# Binding Ribosomal Protein uL22, One Design at a Time

A lysine projects from a helix of our target, offering a partner both a hydrocarbon stalk and a positively charged tip. Around it lie nonpolar side chains, a few acids and amides, and a neighboring loop. The target is uL22, a protein of the large subunit of the bacterial ribosome.

Target sequence: MEAYAKAKWVGYPVNKVRLVMELIKGKDVETAINILNFTPNFAAKSIMKTLKSAVANLIDNNRETAVDTNSVFINTMYADEGPTMKRFKPRAQGRATRIRKRTSHIYIKVATKE

Starting binder, a helical minibinder of 76 residues: PPSADEKFSDAERREGVRRIREAARRGEPLSEADQRFVARLLRSGAITKDDLFELWDEDPRNGVAVYRLVMEALNQ

Backbone model:
Amino acid sequence: MEAYAKAKWVGYPVNKVRLVMELIKGKDVETAINILNFTPNFAAKSIMKTLKSAVANLIDNNRETAVDTNSVFINTMYADEGPTMKRFKPRAQGRATRIRKRTSHIYIKVATKE
Amino acid sequence: PPSADEKFSDAERREGVRRIREAARRGEPLSEADQRFVARLLRSGAITKDDLFELWDEDPRNGVAVYRLVMEALNQ
């Protein structure tokens, strides 16, 4: 059994998202949830939401199948750099400063072991 | 034979969600009967993905407990 979820246009730099992903890479879902709960940043929250969606999809797709709690693990997980949005921040005396808002796309697939 | 989809009222759905929530808050397993009840609600789809999200988001410290209770019920 397997299921996935995606989160697009996450307003956080991809390198920071990947740093949090390294904490849970290769872990079972229970361990990953625990680690993310104790990681206090926006990337961890975004990854947690995506992981929860993948788990909910797994449950929804396999309603009549028994699932061992210890058999569900992160099968595939990655982040891709999304577009960088260019914004102008007003400054005194009519000048504007360009700021950049980075985005990321998150993909998480969970699976059961056979 | 026709599909035997179980039907659950909104009250039964909310009660199942409540039992998961309270067990998670106390750090206790569901009773055997509660596991069967919750499992039927999960398998029928009466407890929705949105219900699971709400359970997980209410208290991030309980996220592991909610996950464990749900998966243990489904392991019946």

Every structure and change in binding described here comes from computer prediction, with nothing measured at the bench. Each design mutates the parent, meaning the best binder so far, and is compared with it.

## Design 1

Q: In the binder's second helix, Leu42 grazes target Arg63 and Arg43 rests against it. What happens with Leu42Gln and Arg43Trp together?

A: The design ranks worse, and we keep the parent. The model cannot place it with confidence, so there are no new contacts to read, and either mutation could be responsible.

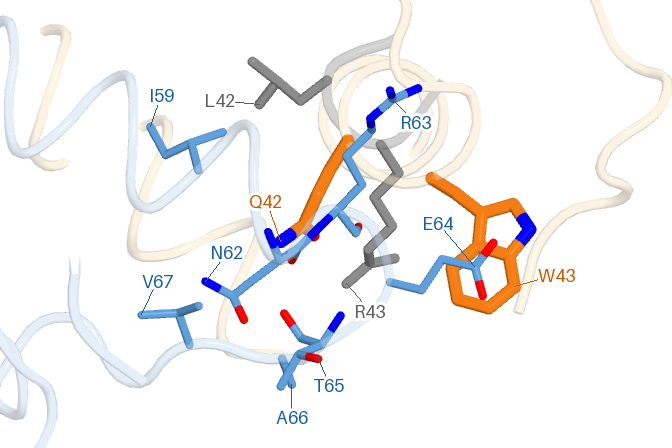
Leu42Gln and Arg43Trp are overlaid on the parent's pose near target Ile59, Arg63 and Glu64, with old side chains gray, new ones orange and target residues blue. In every panel, a dashed line is a polar contact in that particular model; the text counts only contacts that most of the models share.

## Design 2

Q: Phe53, in the binder's third helix, only brushes target Lys49, Lys52 and Ser53. What does Phe53Leu do?

A: The modelled interaction gets stronger, and this becomes the parent. Leu53 settles against target Ala56. A leucine probably fits the helix surface around that small alanine more easily than a rigid ring does.

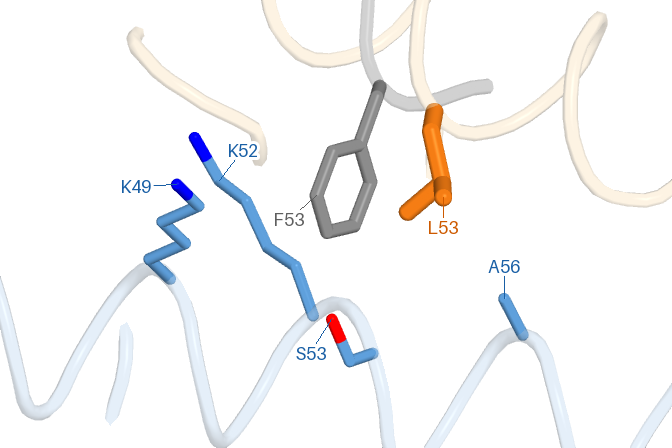
Phe53Leu is shown with target Lys49, Lys52, Ser53 and Ala56.

## Design 3

Q: Binder Arg43 lies against Arg63 in the target's loop. How does Arg43Ile fare?

A: It is predicted to bind far worse, has no reliable pose, and is dropped. Two arginines can stack despite their like charges, so this spot may suit a long, flexible, polar side chain, which neither isoleucine nor the earlier tryptophan supplies.

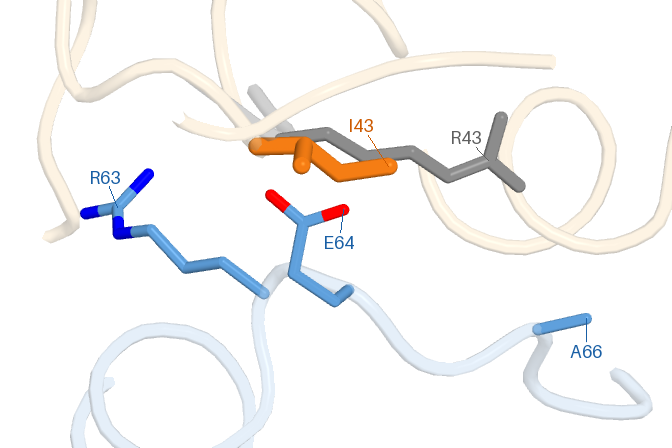
Arg43Ile is overlaid on the parent's pose beside target Arg63, Glu64 and Ala66.

## Design 4

Q: Lys49, in the binder's third helix, touches target Ala56 and hydrogen-bonds to target Asn57. What do you expect from Lys49Ile?

A: The predicted effect is strongly negative, so the parent stays. No trustworthy arrangement emerges, but isoleucine's side chain cannot donate a hydrogen bond, making the link to Asn57 a likely casualty.

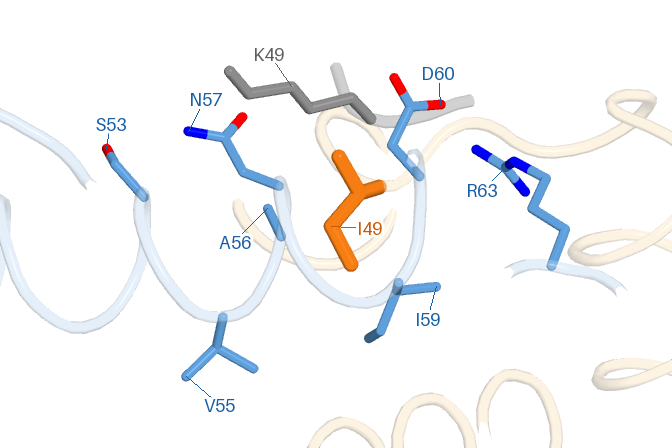
Lys49Ile is overlaid on the parent's pose near target Ala56, Asn57 and Asp60.

## Design 5

Q: Met71, in the binder's fourth helix, nestles among target Ile59, Val67 and Thr69. What follows from Met71Tyr?

A: By the model, this design is less likely to bind, and methionine stays. Its placement is uncertain. Perhaps a stiff ring cannot follow the surface where the target's helix and loop meet.

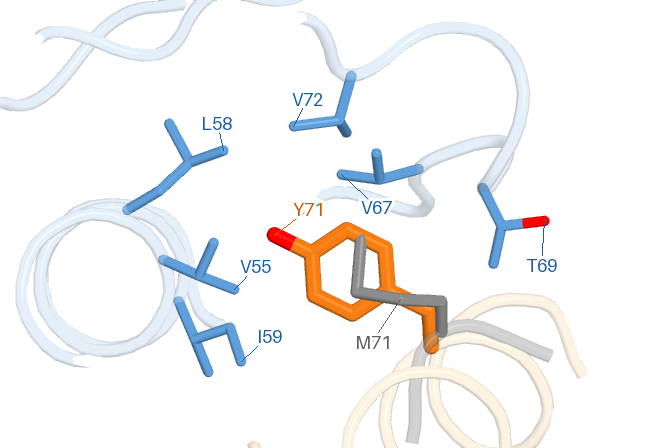
Met71Tyr appears among target Ile59, Val67 and Thr69.

## Design 6

Q: Also in the fourth helix, binder Tyr67 covers target Val29, Glu30, Ile33 and Val55, while binder Glu72 skims target Thr69. What about Tyr67Gln with Glu72Asp?

A: The pair ranks far worse and is discarded. The model settles on no dependable complex. Taking a broad ring off a mostly nonpolar patch is a plausible cause, though the two mutations are not tested separately.

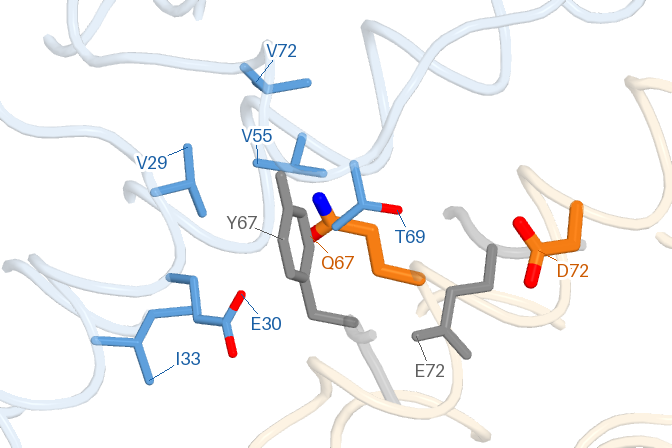
Tyr67Gln and Glu72Asp are shown with target Val29, Glu30, Ile33, Val55 and Thr69.

## Design 7

Q: Binder Lys49 meets target Ala56 and Asn57, and Gly63, in the binder's fourth helix, hardly reaches target Ile33 and Lys52. What do Lys49Arg and Gly63Asp do together?

A: The design is predicted to bind better, and both mutations enter the parent. Arg49 preserves the Ala56 contact and the hydrogen bond to Asn57. Asp63 lies against target Lys52, our opening lysine, and forms a salt bridge with it. That charge pair may explain the gain, but the arginine could also contribute.

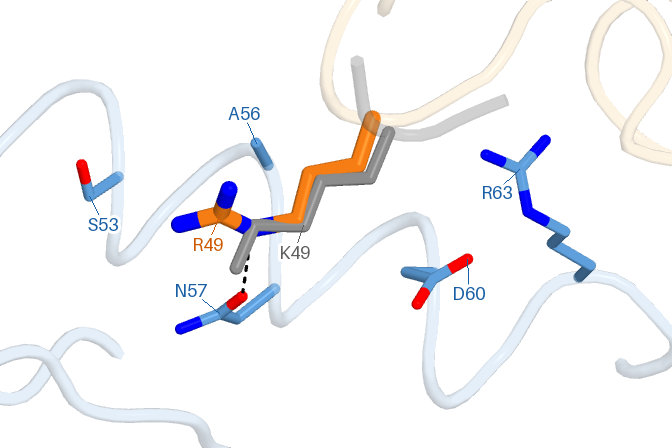
Lys49Arg is shown facing target Ala56, Asn57 and Asp60.

## Design 8

Q: Ala4, in a binder loop, has only a glancing contact with target Glu64, and binder Tyr67 sits on the patch around target Ile33. Where do Ala4Ser and Tyr67Arg lead?

A: The modelled interaction gets much weaker, and neither is kept. There is no convincing pose to inspect. Arginine's charge may suit the nonpolar patch poorly, even with target Glu30 nearby, although we cannot exclude an effect of the serine.

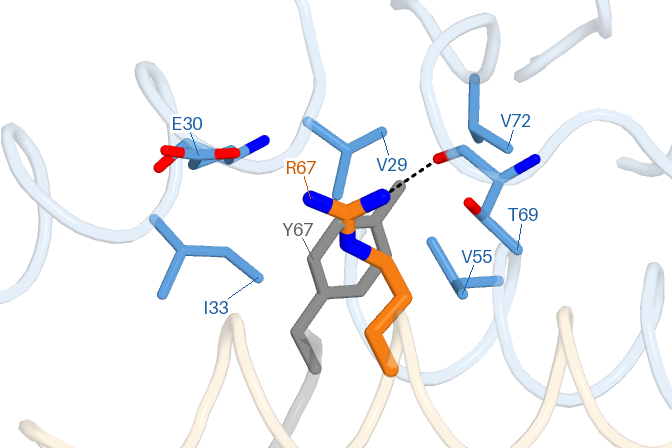
Tyr67Arg appears with target Val29, Glu30, Ile33 and Val55.

## Design 9

Q: Arg68, in the binder's fourth helix, leans on target Glu30 and forms a salt bridge with it. What is the effect of Arg68Lys?

A: The ranking is essentially unchanged, and the parent keeps its arginine. Lysine makes the same contacts, suggesting that either long, positive side chain serves here.

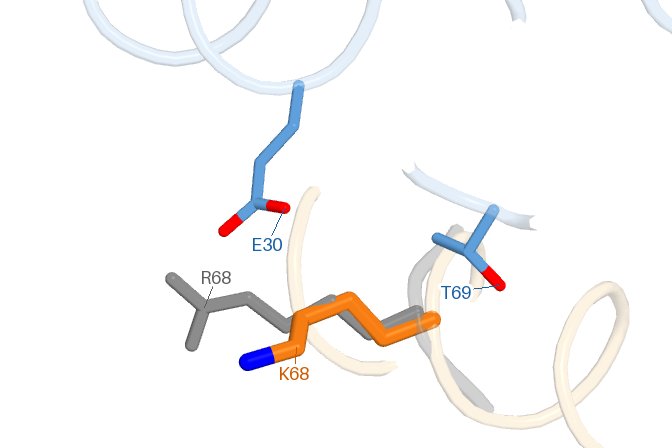
Arg68Lys is shown beside target Glu30 and Thr69.

## Design 10

Q: Take the same binder arginine, paired with target Glu30. What is the effect of Arg68Pro?

A: Predicted binding is far worse, so proline is rejected. The binder cannot be positioned reliably. Proline has no charge to offer Glu30 and lacks the backbone amide hydrogen that a helix uses, so it probably disturbs the fourth helix as well.

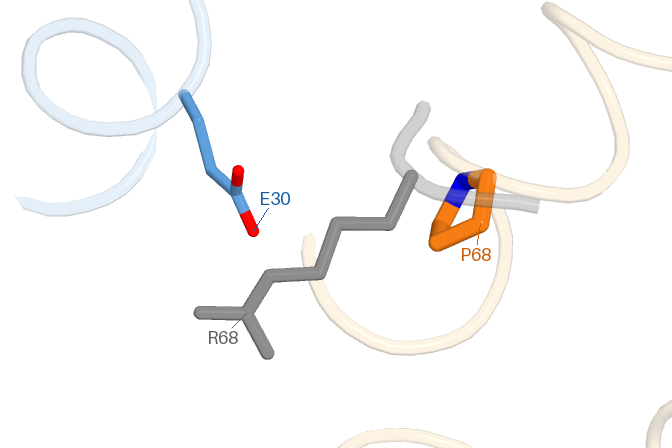
Arg68Pro is shown opposite target Glu30.

## Design 11

Q: In the current parent, the backbone of binder Leu42 hydrogen-bonds to target Arg63. What comes of Leu42Ile?

A: The design ranks far better and becomes the parent. Ile42 itself only grazes target Ile59 and Arg63, and the backbone bonds from binder positions 42 and 47 to Arg63 disappear. Meanwhile, binder Arg43 gains a hydrogen bond to the backbone of Arg63, and binder Asp57 regains a salt bridge to target Lys52 seen in the starting design. The benefit seems indirect, perhaps from a shift in how the helices sit.

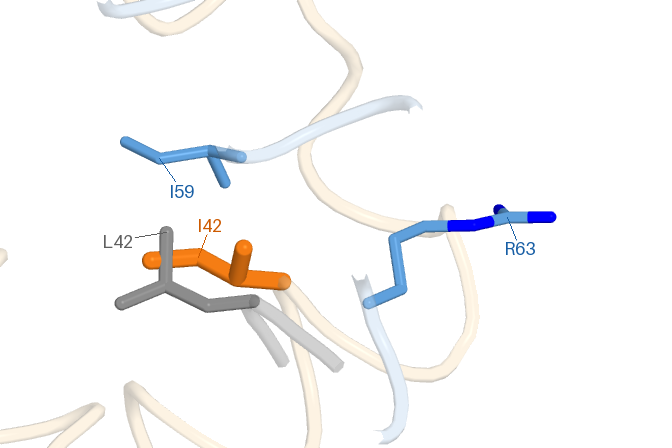
Leu42Ile appears near target Ile59 and Arg63.

## Design 12

Q: Binder Asp63 pairs with target Lys52, and binder Tyr67 covers target Val29, Glu30, Ile33 and Val55. How do Asp63Gly and Tyr67Phe fare together?

A: The predicted effect is large and negative, and the parent stands. Phe67 touches the same four residues, but Gly63 loses the salt bridge and merely skims target Ile33 and Asn37. Binder Trp56 also loses its backbone hydrogen bond to Lys52 while gaining contact with target Ala56. A looser hold on the lysine is the likely cause, though the missing tyrosine hydroxyl may matter too.

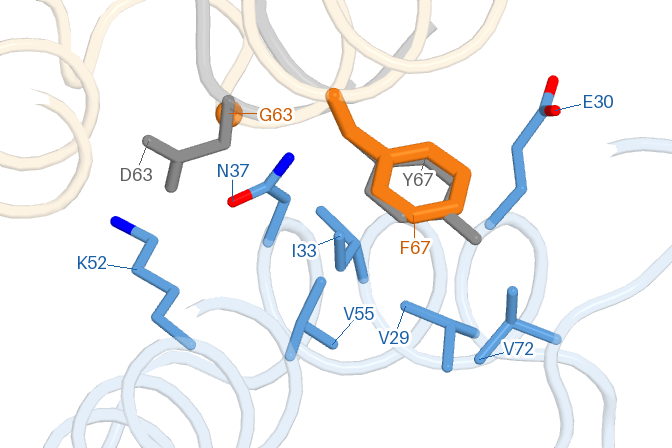
Asp63Gly and Tyr67Phe are shown with target Val29, Glu30, Ile33, Asn37, Lys52 and Val55.

## Design 13

Q: Binder Arg49 now lies along target Ala56 and Asp60 and hydrogen-bonds to target Asn57. What would you predict for Arg49Tyr?

A: The model makes binding much less likely, so arginine remains. Tyr49 hydrogen-bonds to target Ser53 and touches Ser53, Ala56 and Asn57, but gives up the Asn57 bond and the Asp60 contact. Taken with the isoleucine result, this suggests a preference for a flexible, positive hydrogen-bond donor.

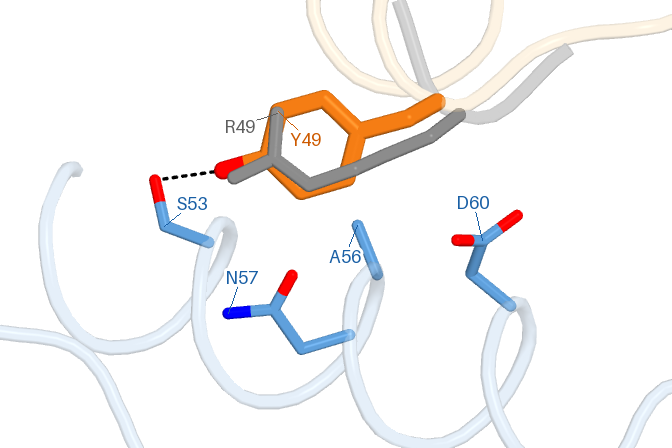
Arg49Tyr is shown against target Ser53, Ala56, Asn57 and Asp60.

## Design 14

Q: Asn75, near the end of the binder's fourth helix, touches target Val67. What does Asn75Tyr bring?

A: The modelled interaction weakens, and the mutation is left behind. Tyr75 contacts target Thr65 and Val67 and hydrogen-bonds to the backbone of target Asn62. However, Val67 loses its contact with binder Met71 and its backbone bond with binder Leu74. The larger ring may make its contacts at its neighbors' expense.

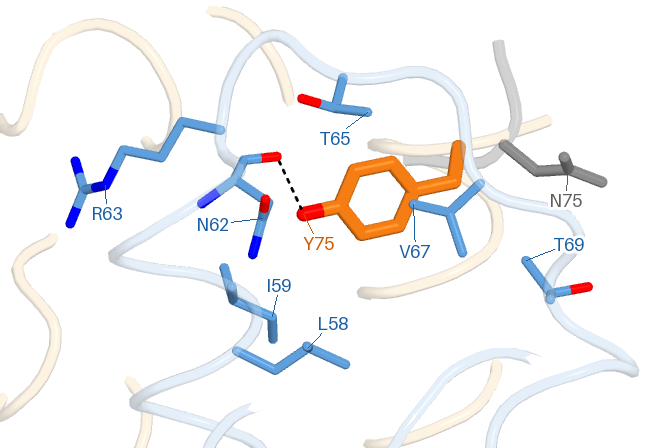
Asn75Tyr appears alongside target Asn62, Thr65 and Val67.

## Design 15

Q: Binder Met71 still sits among target Ile59, Val67 and Thr69. How does Met71Gln compare?

A: It ranks far worse and is not carried forward. Gln71 retains only Thr69, and binder Leu74 loses its backbone bond to Val67. New hydrogen bonds from binder Ile42 and Tyr67 to the target's loop evidently do not compensate. Since tyrosine also ranks below methionine, the position seems to favor a chain both nonpolar and flexible.

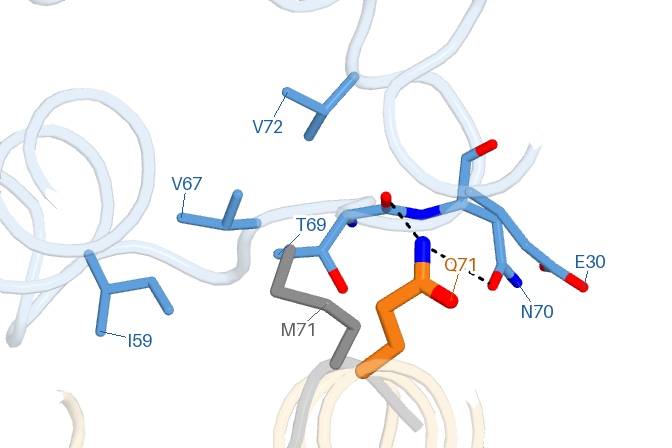
Met71Gln is shown among target Ile59, Val67 and Thr69.

## Design 16

Q: Binder Leu53 now rests on target Lys52, Ser53 and Ala56. What happens with Leu53Met?

A: The design is predicted to bind worse, and leucine stays. Met53 touches the same residues, and binder Arg49 even adds a hydrogen bond to Ser53, so the contacts do not explain this result.

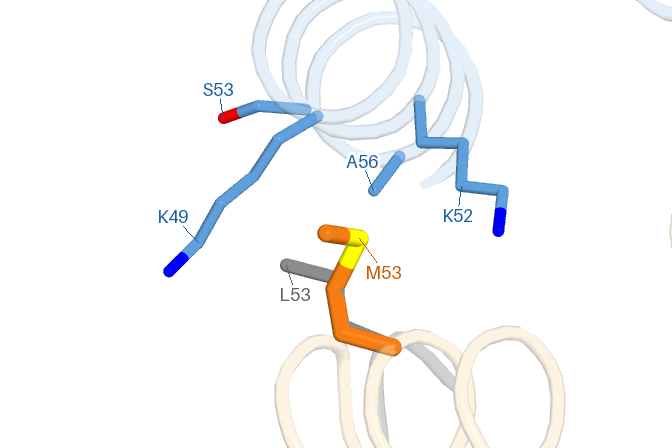
Leu53Met appears with target Lys49, Lys52, Ser53 and Ala56.

## Design 17

Q: Leu74, in the binder's fourth helix, presses on target Ile59 and shares a backbone-to-backbone hydrogen bond with target Val67. What does Leu74Ala do?

A: The modelled interaction becomes much weaker, and the parent is retained. Ala74 loses both interactions and scarcely reaches target Ala66 and Val67, while binder Arg43 stops packing against target Arg63. Leucine's bulk probably helps seat this end of the helix against the loop.

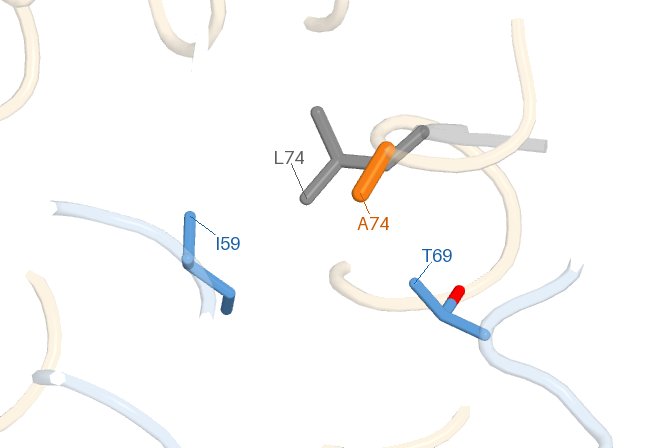
Leu74Ala is shown with target Ile59 and Thr69.

## What this target wants

The best binder overall is Design 11, carrying Leu42Ile, Lys49Arg, Phe53Leu and Gly63Asp. It ranks far better than the start, and its interface is predicted with confidence.

Final sequence: PPSADEKFSDAERREGVRRIREAARRGEPLSEADQRFVARLIRSGAITRDDLLELWDEDPRNDVAVYRLVMEALNQ

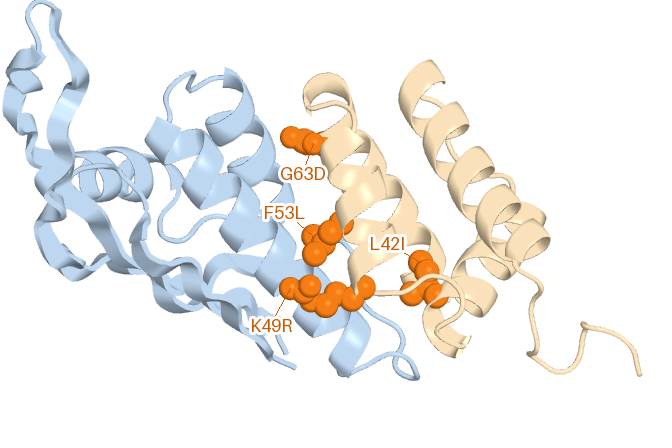
The whole final complex shows the target in pale blue and the binder in pale orange, with the mutated side chains as orange spheres.

Along the target helix bearing Lys52, the predictions favor surrounding that lysine, with acids at binder positions 57 and 63 for its charge and binder Trp56 and Leu53 packed against it. At binder position 49, they favor a long, positive donor that reaches target Asn57.

On the binder's fourth helix, they favor tyrosine at 67 over the patch around target Ile33, although that tyrosine is only ever mutated alongside another residue. Arginine or lysine at 68 pairs with target Glu30, and the nonpolar binder residues Met71 and Leu74 cover target Ile59. On the second helix, they favor Arg43 against target Arg63 and isoleucine at 42, apparently for its effect on other contacts.

The predictions argue against proline at binder position 68, rings at 49, 53, 71 or 75, isoleucine at 43 or 49, methionine at 53, glutamine at 71 and alanine at 74. They also suggest judging any new contact by what it displaces, since several designs gain hydrogen bonds and still rank worse.